A binder for this site had to cover exposed methionine, leucine and phenylalanine side chains while also accommodating the charged residues and backbone groups of the loops that carry them. The target was a pentapeptide repeat-containing protein from Bacillales, possibly a single domain of it.

Target sequence: MTNKDVTAKGMDLTKSDLKNFDLQATDLKYGKFYYSNLKATDYSQSDLTGCSFKCSNLDDAVFYGASLNKAIFDKSDLKNASF

The starting design was a helical minibinder of 94 residues: MMSKELRKKYIDFLRMVIGEDKFPLSKESMKMLSEFLENVDDDTIDDFIVIYIIILNRAASKYLENNPESEDYEKIKKKLKKIKELLKEVEEEQ

All structures and all shifts in binding came from computation, not from experiment. Each mutant was made from, and compared with, the best design up to that point, called the template.

## Mutant 1: V50Y

V50Y, in binder helix 3, ranked lower than the template. Valine had rested against target M11. Tyrosine kept that contact, reached target A8 and hydrogen-bonded to the backbone of target T7, but binder I55 lost touch with target L23. The bulky ring may have disturbed the seating of the helix.

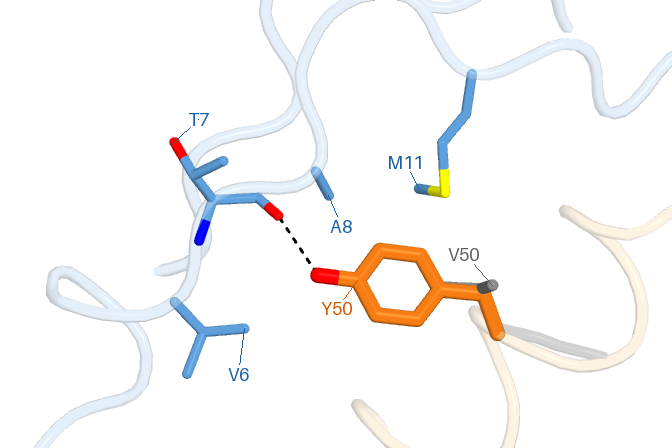
V50Y is shown with the old side chain in gray, the new one in orange and target V6, T7, A8 and M11 in blue. Each close-up shows one of several predicted models, with close polar atoms joined by dashes; the description keeps to bonds found in a majority of the models.

## Mutant 2: S29F and N57W

S29F in helix 2, combined with N57W in helix 3, ranked far lower. The serine had lain against target F21, and the asparagine had grazed target N3 and V6. The mutant could not be placed reliably on the target. Crowding by the aromatic rings was plausible, but neither mutation could be singled out.

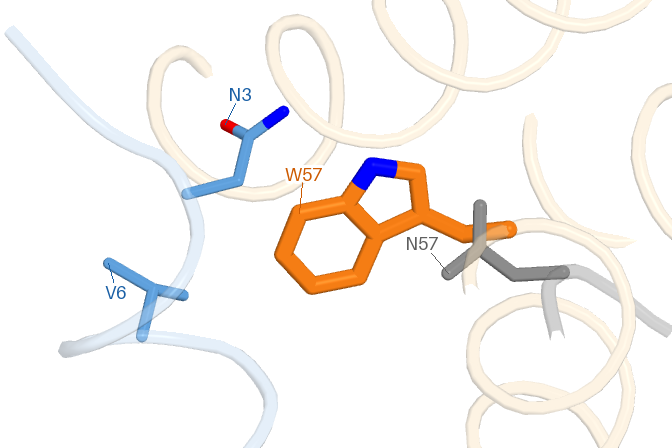
N57W is shown with target N3 and V6.

## Mutant 3: D47E

D47E, in helix 3, was expected to give a weaker binder. Aspartate had touched target M11 and hydrogen-bonded to the backbone of target D12. Glutamate contacted both without that bond, and binder I51 and I54 lost contact with target M11. The shorter acid probably suited the spacing better.

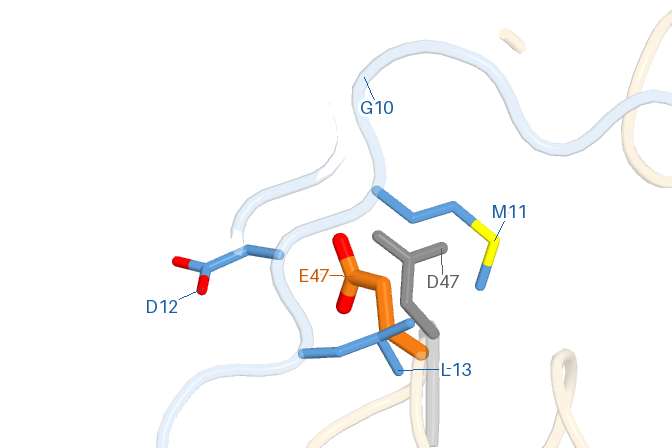
D47E is shown beside target G10, M11, D12 and L13.

## Mutant 4: E28D

E28D, in helix 2, left the ranking about the same and was not kept. Glutamate had hydrogen-bonded to target N20, whereas the shorter aspartate found no consistent partner. That bond apparently contributed little.

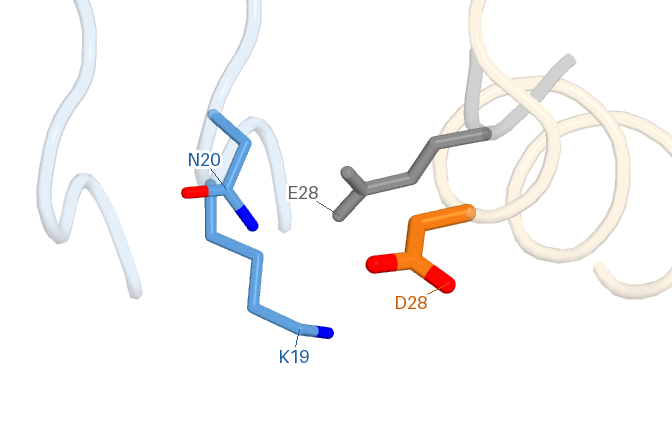
E28D is shown with target K19 and N20.

## Mutant 5: R58H

R58H, in helix 3, ranked about level with the template, which was retained. Arginine had formed a salt bridge with target D22 and touched target Q24. Histidine instead hydrogen-bonded to target N3, T26 and the Q24 backbone. Binder K62 also lost its bridge to target D22, and binder I55 its contact with target L23, so gains and losses may have cancelled.

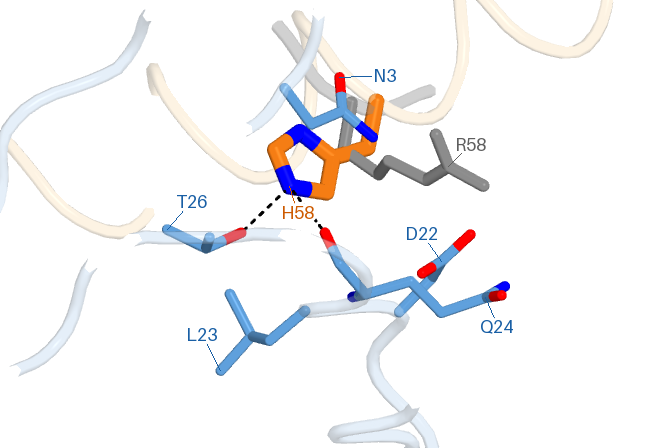
R58H is shown among target N3, D22, L23, Q24 and T26.

## Mutant 6: E65Y

E65Y, in helix 3, ranked higher and became the template. Glutamate had lain against target M1, while tyrosine made no persistent contact with the target in this model. The contacts did not explain the gain.

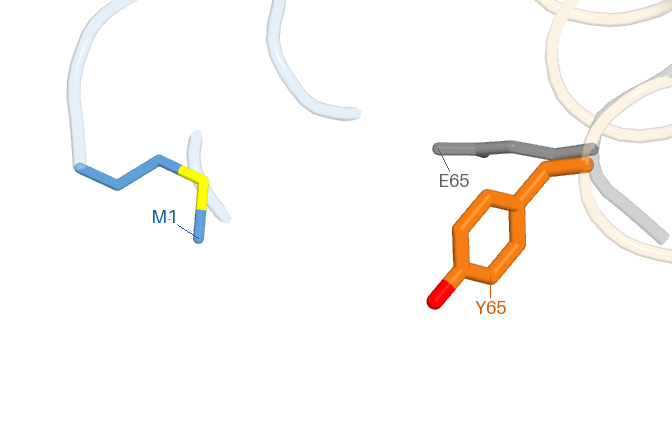
E65Y is shown with target M1.

## Mutant 7: I51F and L87I

Pairing I51F in helix 3 with L87I in helix 4 was expected to give a much weaker binder. I51 had nestled among target M11, L13 and L18, and L87 had met target V6. No dependable binding geometry emerged. Phenylalanine may have been too large for that hydrophobic patch, although L87I could also have been responsible.

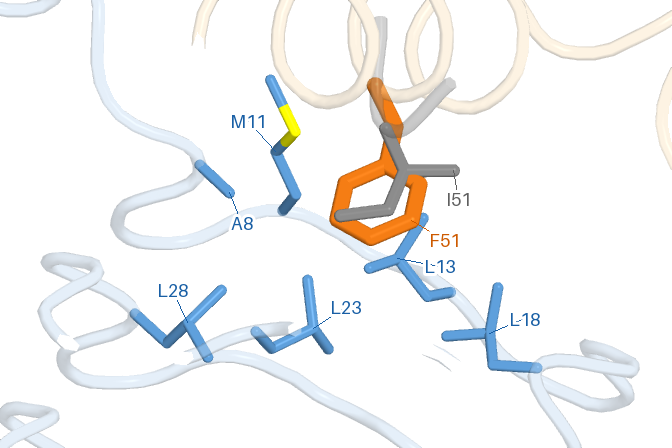
I51F is shown with target A8, M11, L13, L18, L23 and L28.

## Mutant 8: D47E and L87Y

D47E together with L87Y ranked far lower. The mutations replaced the aspartate bonded to the target D12 backbone and the leucine against target V6, and the binder's position became uncertain. D47E alone had been unfavorable on an earlier template, so the tyrosine possibly added to that penalty.

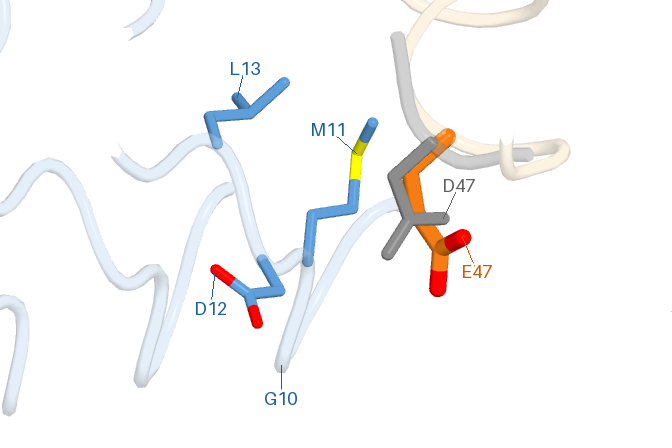
D47E is shown with target residues G10 to L13.

## Mutant 9: I45L and E91N

I45L in a binder loop, with E91N in helix 4, made no clear difference to the ranking, and neither was kept. The original residues had only brushed target D12 and T7, respectively. Leucine met target D12 more fully and asparagine hydrogen-bonded to the target D5 backbone, without evident net benefit.

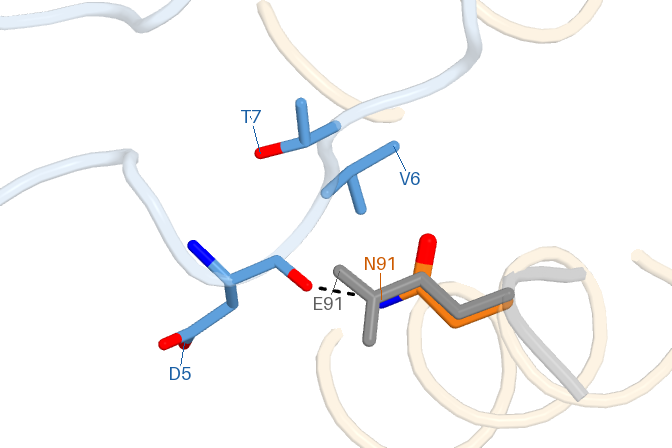
E91N is shown beside target D5, V6 and T7.

## Mutant 10: M32N

With M32N in helix 2, the design ranked lower. Methionine had stretched across target D17, K19 and F21, whereas asparagine offered only a hydrogen bond to D17. On this template, the bond apparently did not repay the lost packing.

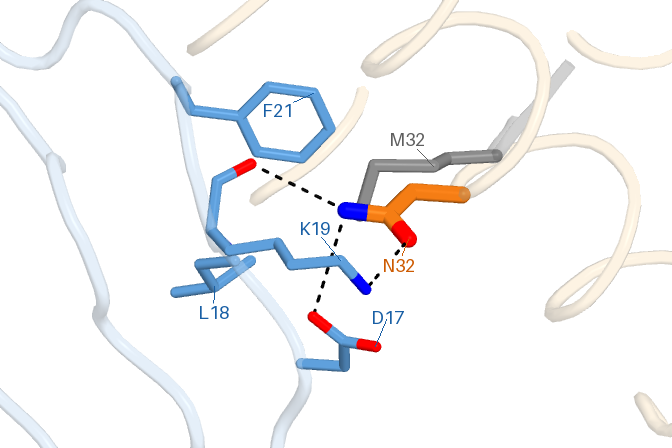
M32N is shown with target D17, L18, K19 and F21.

## Mutant 11: I51A and R58K

I51A and R58K, both in helix 3, together ranked far below the template. Isoleucine had covered target M11, L13 and L18, and arginine had paired with target D22. The mutant had no trustworthy placement. Lysine preserved the charge while alanine removed hydrophobic bulk, making I51A the likelier cause, though neither was tested alone.

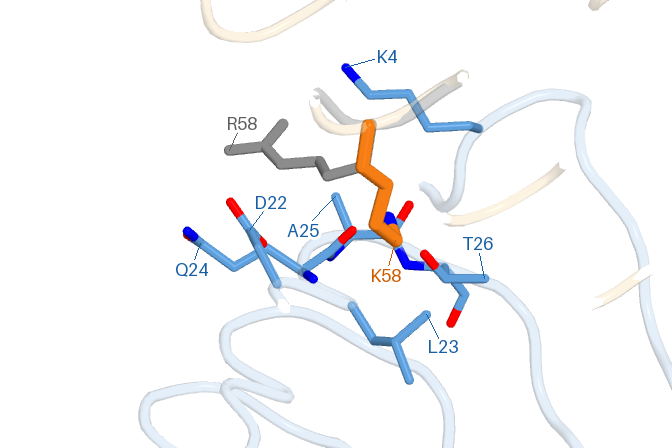
R58K is shown with target D22, L23, Q24 and T26, with the mutant laid onto the earlier design's pose.

## Mutant 12: Y52H

Y52H, in helix 3, was expected to yield a stronger binder and was carried forward. Histidine lay against target F21, as tyrosine had, and binder E28 gained contact with target N20. The smaller ring may have let helix 2 settle closer to the target.

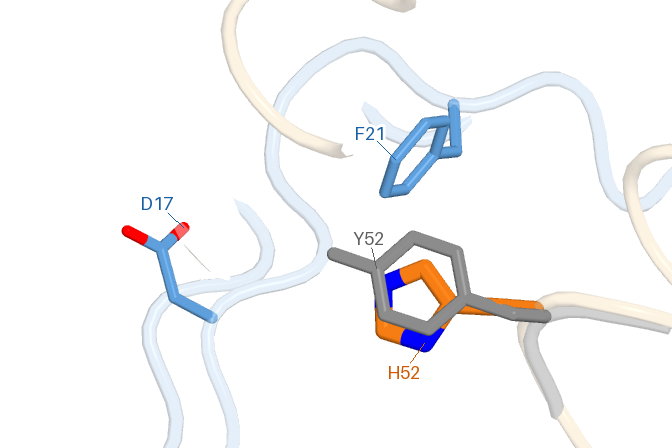
Y52H is shown beside target D17 and F21.

## Mutant 13: I45S

The loop mutation I45S ranked on a par with the template and was set aside. Serine, like isoleucine, only skimmed target D12, which suggested that this peripheral position had little need of a hydrophobic side chain.

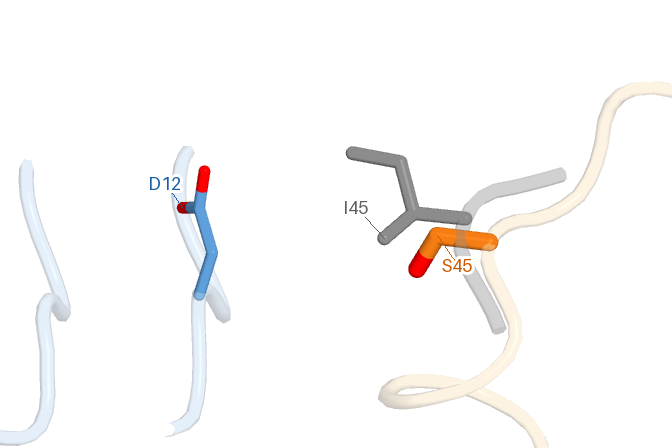
I45S is shown with target D12.

## Mutant 14: M32N

M32N, now on the template containing H52, ranked about the same and was not adopted. Methionine had spanned target D17, L18, K19 and F21. Asparagine hydrogen-bonded to the target K19 backbone and, unlike in mutant 10, stayed against F21, which may explain why it was tolerated. Binder F48 also reached target K15, while binder E35 approached the similarly charged target D17.

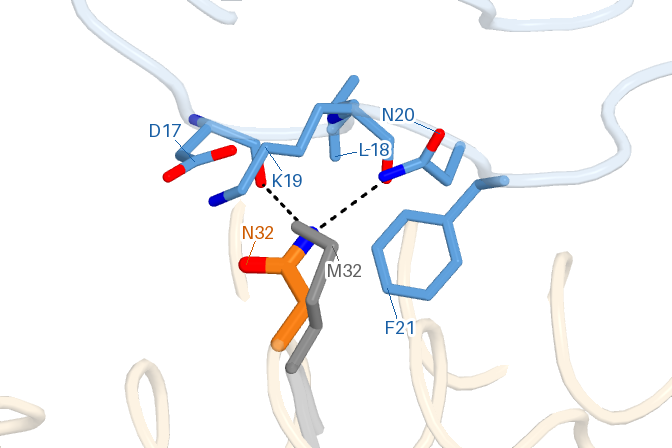
M32N is shown with target residues D17 to F21.

## Mutant 15: M32N and F48K

M32N combined with F48K in helix 3 ranked higher, and both entered the template. In place of methionine's broad packing, asparagine hydrogen-bonded to the backbone of target D17 and K19 while still touching F21. Lysine traded phenylalanine's contacts with target L13 and S16 for a hydrogen bond to the target T14 backbone. Binder E35 again neared target D17.

Because M32N alone had been neutral on the same template, adding F48K made the difference, plausibly through better hydrogen bonding to the exposed backbone. Whether it would help without N32 was not tested.

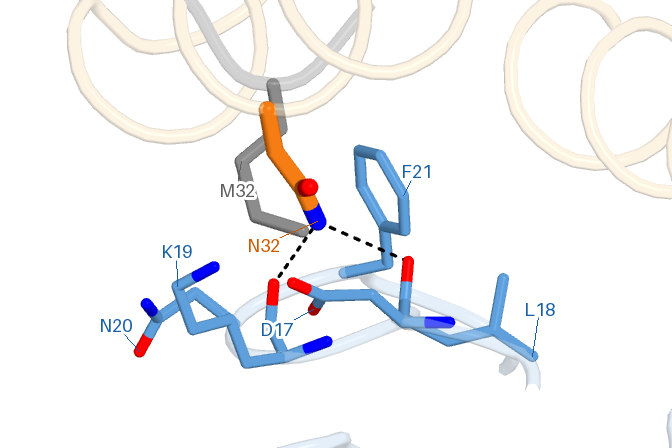
M32N is shown among target D17, L18, K19, N20 and F21.

## Mutant 16: V50T

V50T was expected to make a stronger binder and was kept. Threonine preserved valine's contact with target M11, and binder I54 gained one with target A8. Given the earlier tyrosine result, this position seemed to suit a compact side chain, although the contacts showed no specific role for the hydroxyl group.

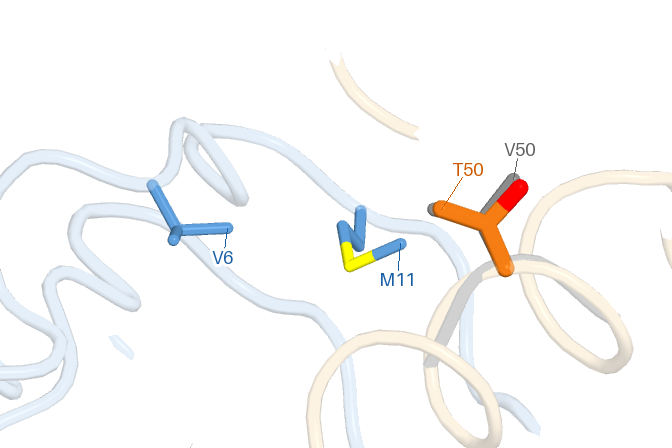
V50T is shown beside target V6 and M11.

## Mutant 17: S29A

S29A left the ranking essentially unchanged, so serine stayed. Alanine kept the contact with target F21 but gave up serine's hydrogen bond to the target N20 backbone. Small size may have mattered more here than that bond.

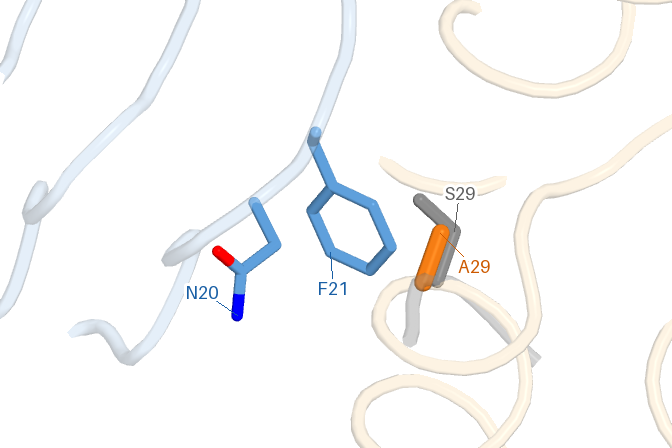
S29A is shown with target N20 and F21.

## The final design

Mutant 16 was the best overall and ranked far higher than the starting design, with a confidently predicted interface. It carried M32N, F48K, V50T, Y52H and E65Y.

Final sequence: MMSKELRKKYIDFLRMVIGEDKFPLSKESMKNLSEFLENVDDDTIDDKITIHIIILNRAASKYLYNNPESEDYEKIKKKLKKIKELLKEVEEEQ

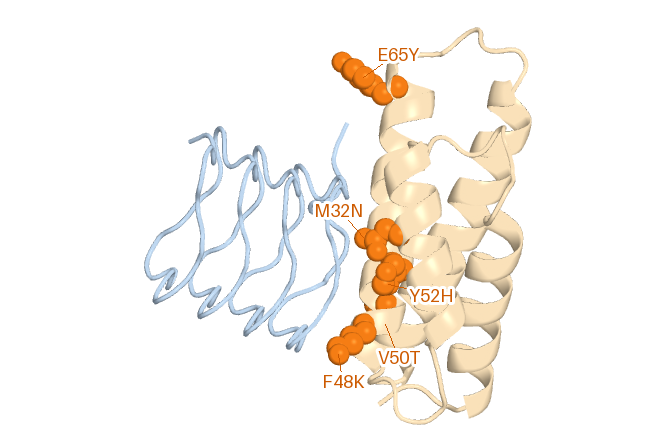
The whole final complex is shown with the target in pale blue, the binder in pale orange and the side chains that differ from the start as orange spheres.

## What the predictions favored

The predictions favored a hydrophobic center on binder helix 3, where I51, I54 and I55 together covered target V6, A8, M11, L13, L18, F21 and L23, supported by binder L87 against target V6. Beside this center, they preferred threonine at binder position 50, histidine at 52 and a small residue at 29. Binder Y65 was also favored and touched target M1 in the final model, though its role remained unclear.

Around the center, the predictions favored polar side chains that reached the target backbone: binder D47, and K48 in the presence of N32. Positively charged binder R58 and K62 paired with target D22, although histidine at 58 did about as well with a different set of bonds.

The changes to avoid were tyrosine at binder position 50 and glutamate at 47. On the less direct evidence of double mutants, resizing I51, replacing L87 and placing large aromatic rings at 29 and 57 also looked risky. An added hydrogen bond did not by itself predict stronger binding, particularly when hydrophobic contact was lost.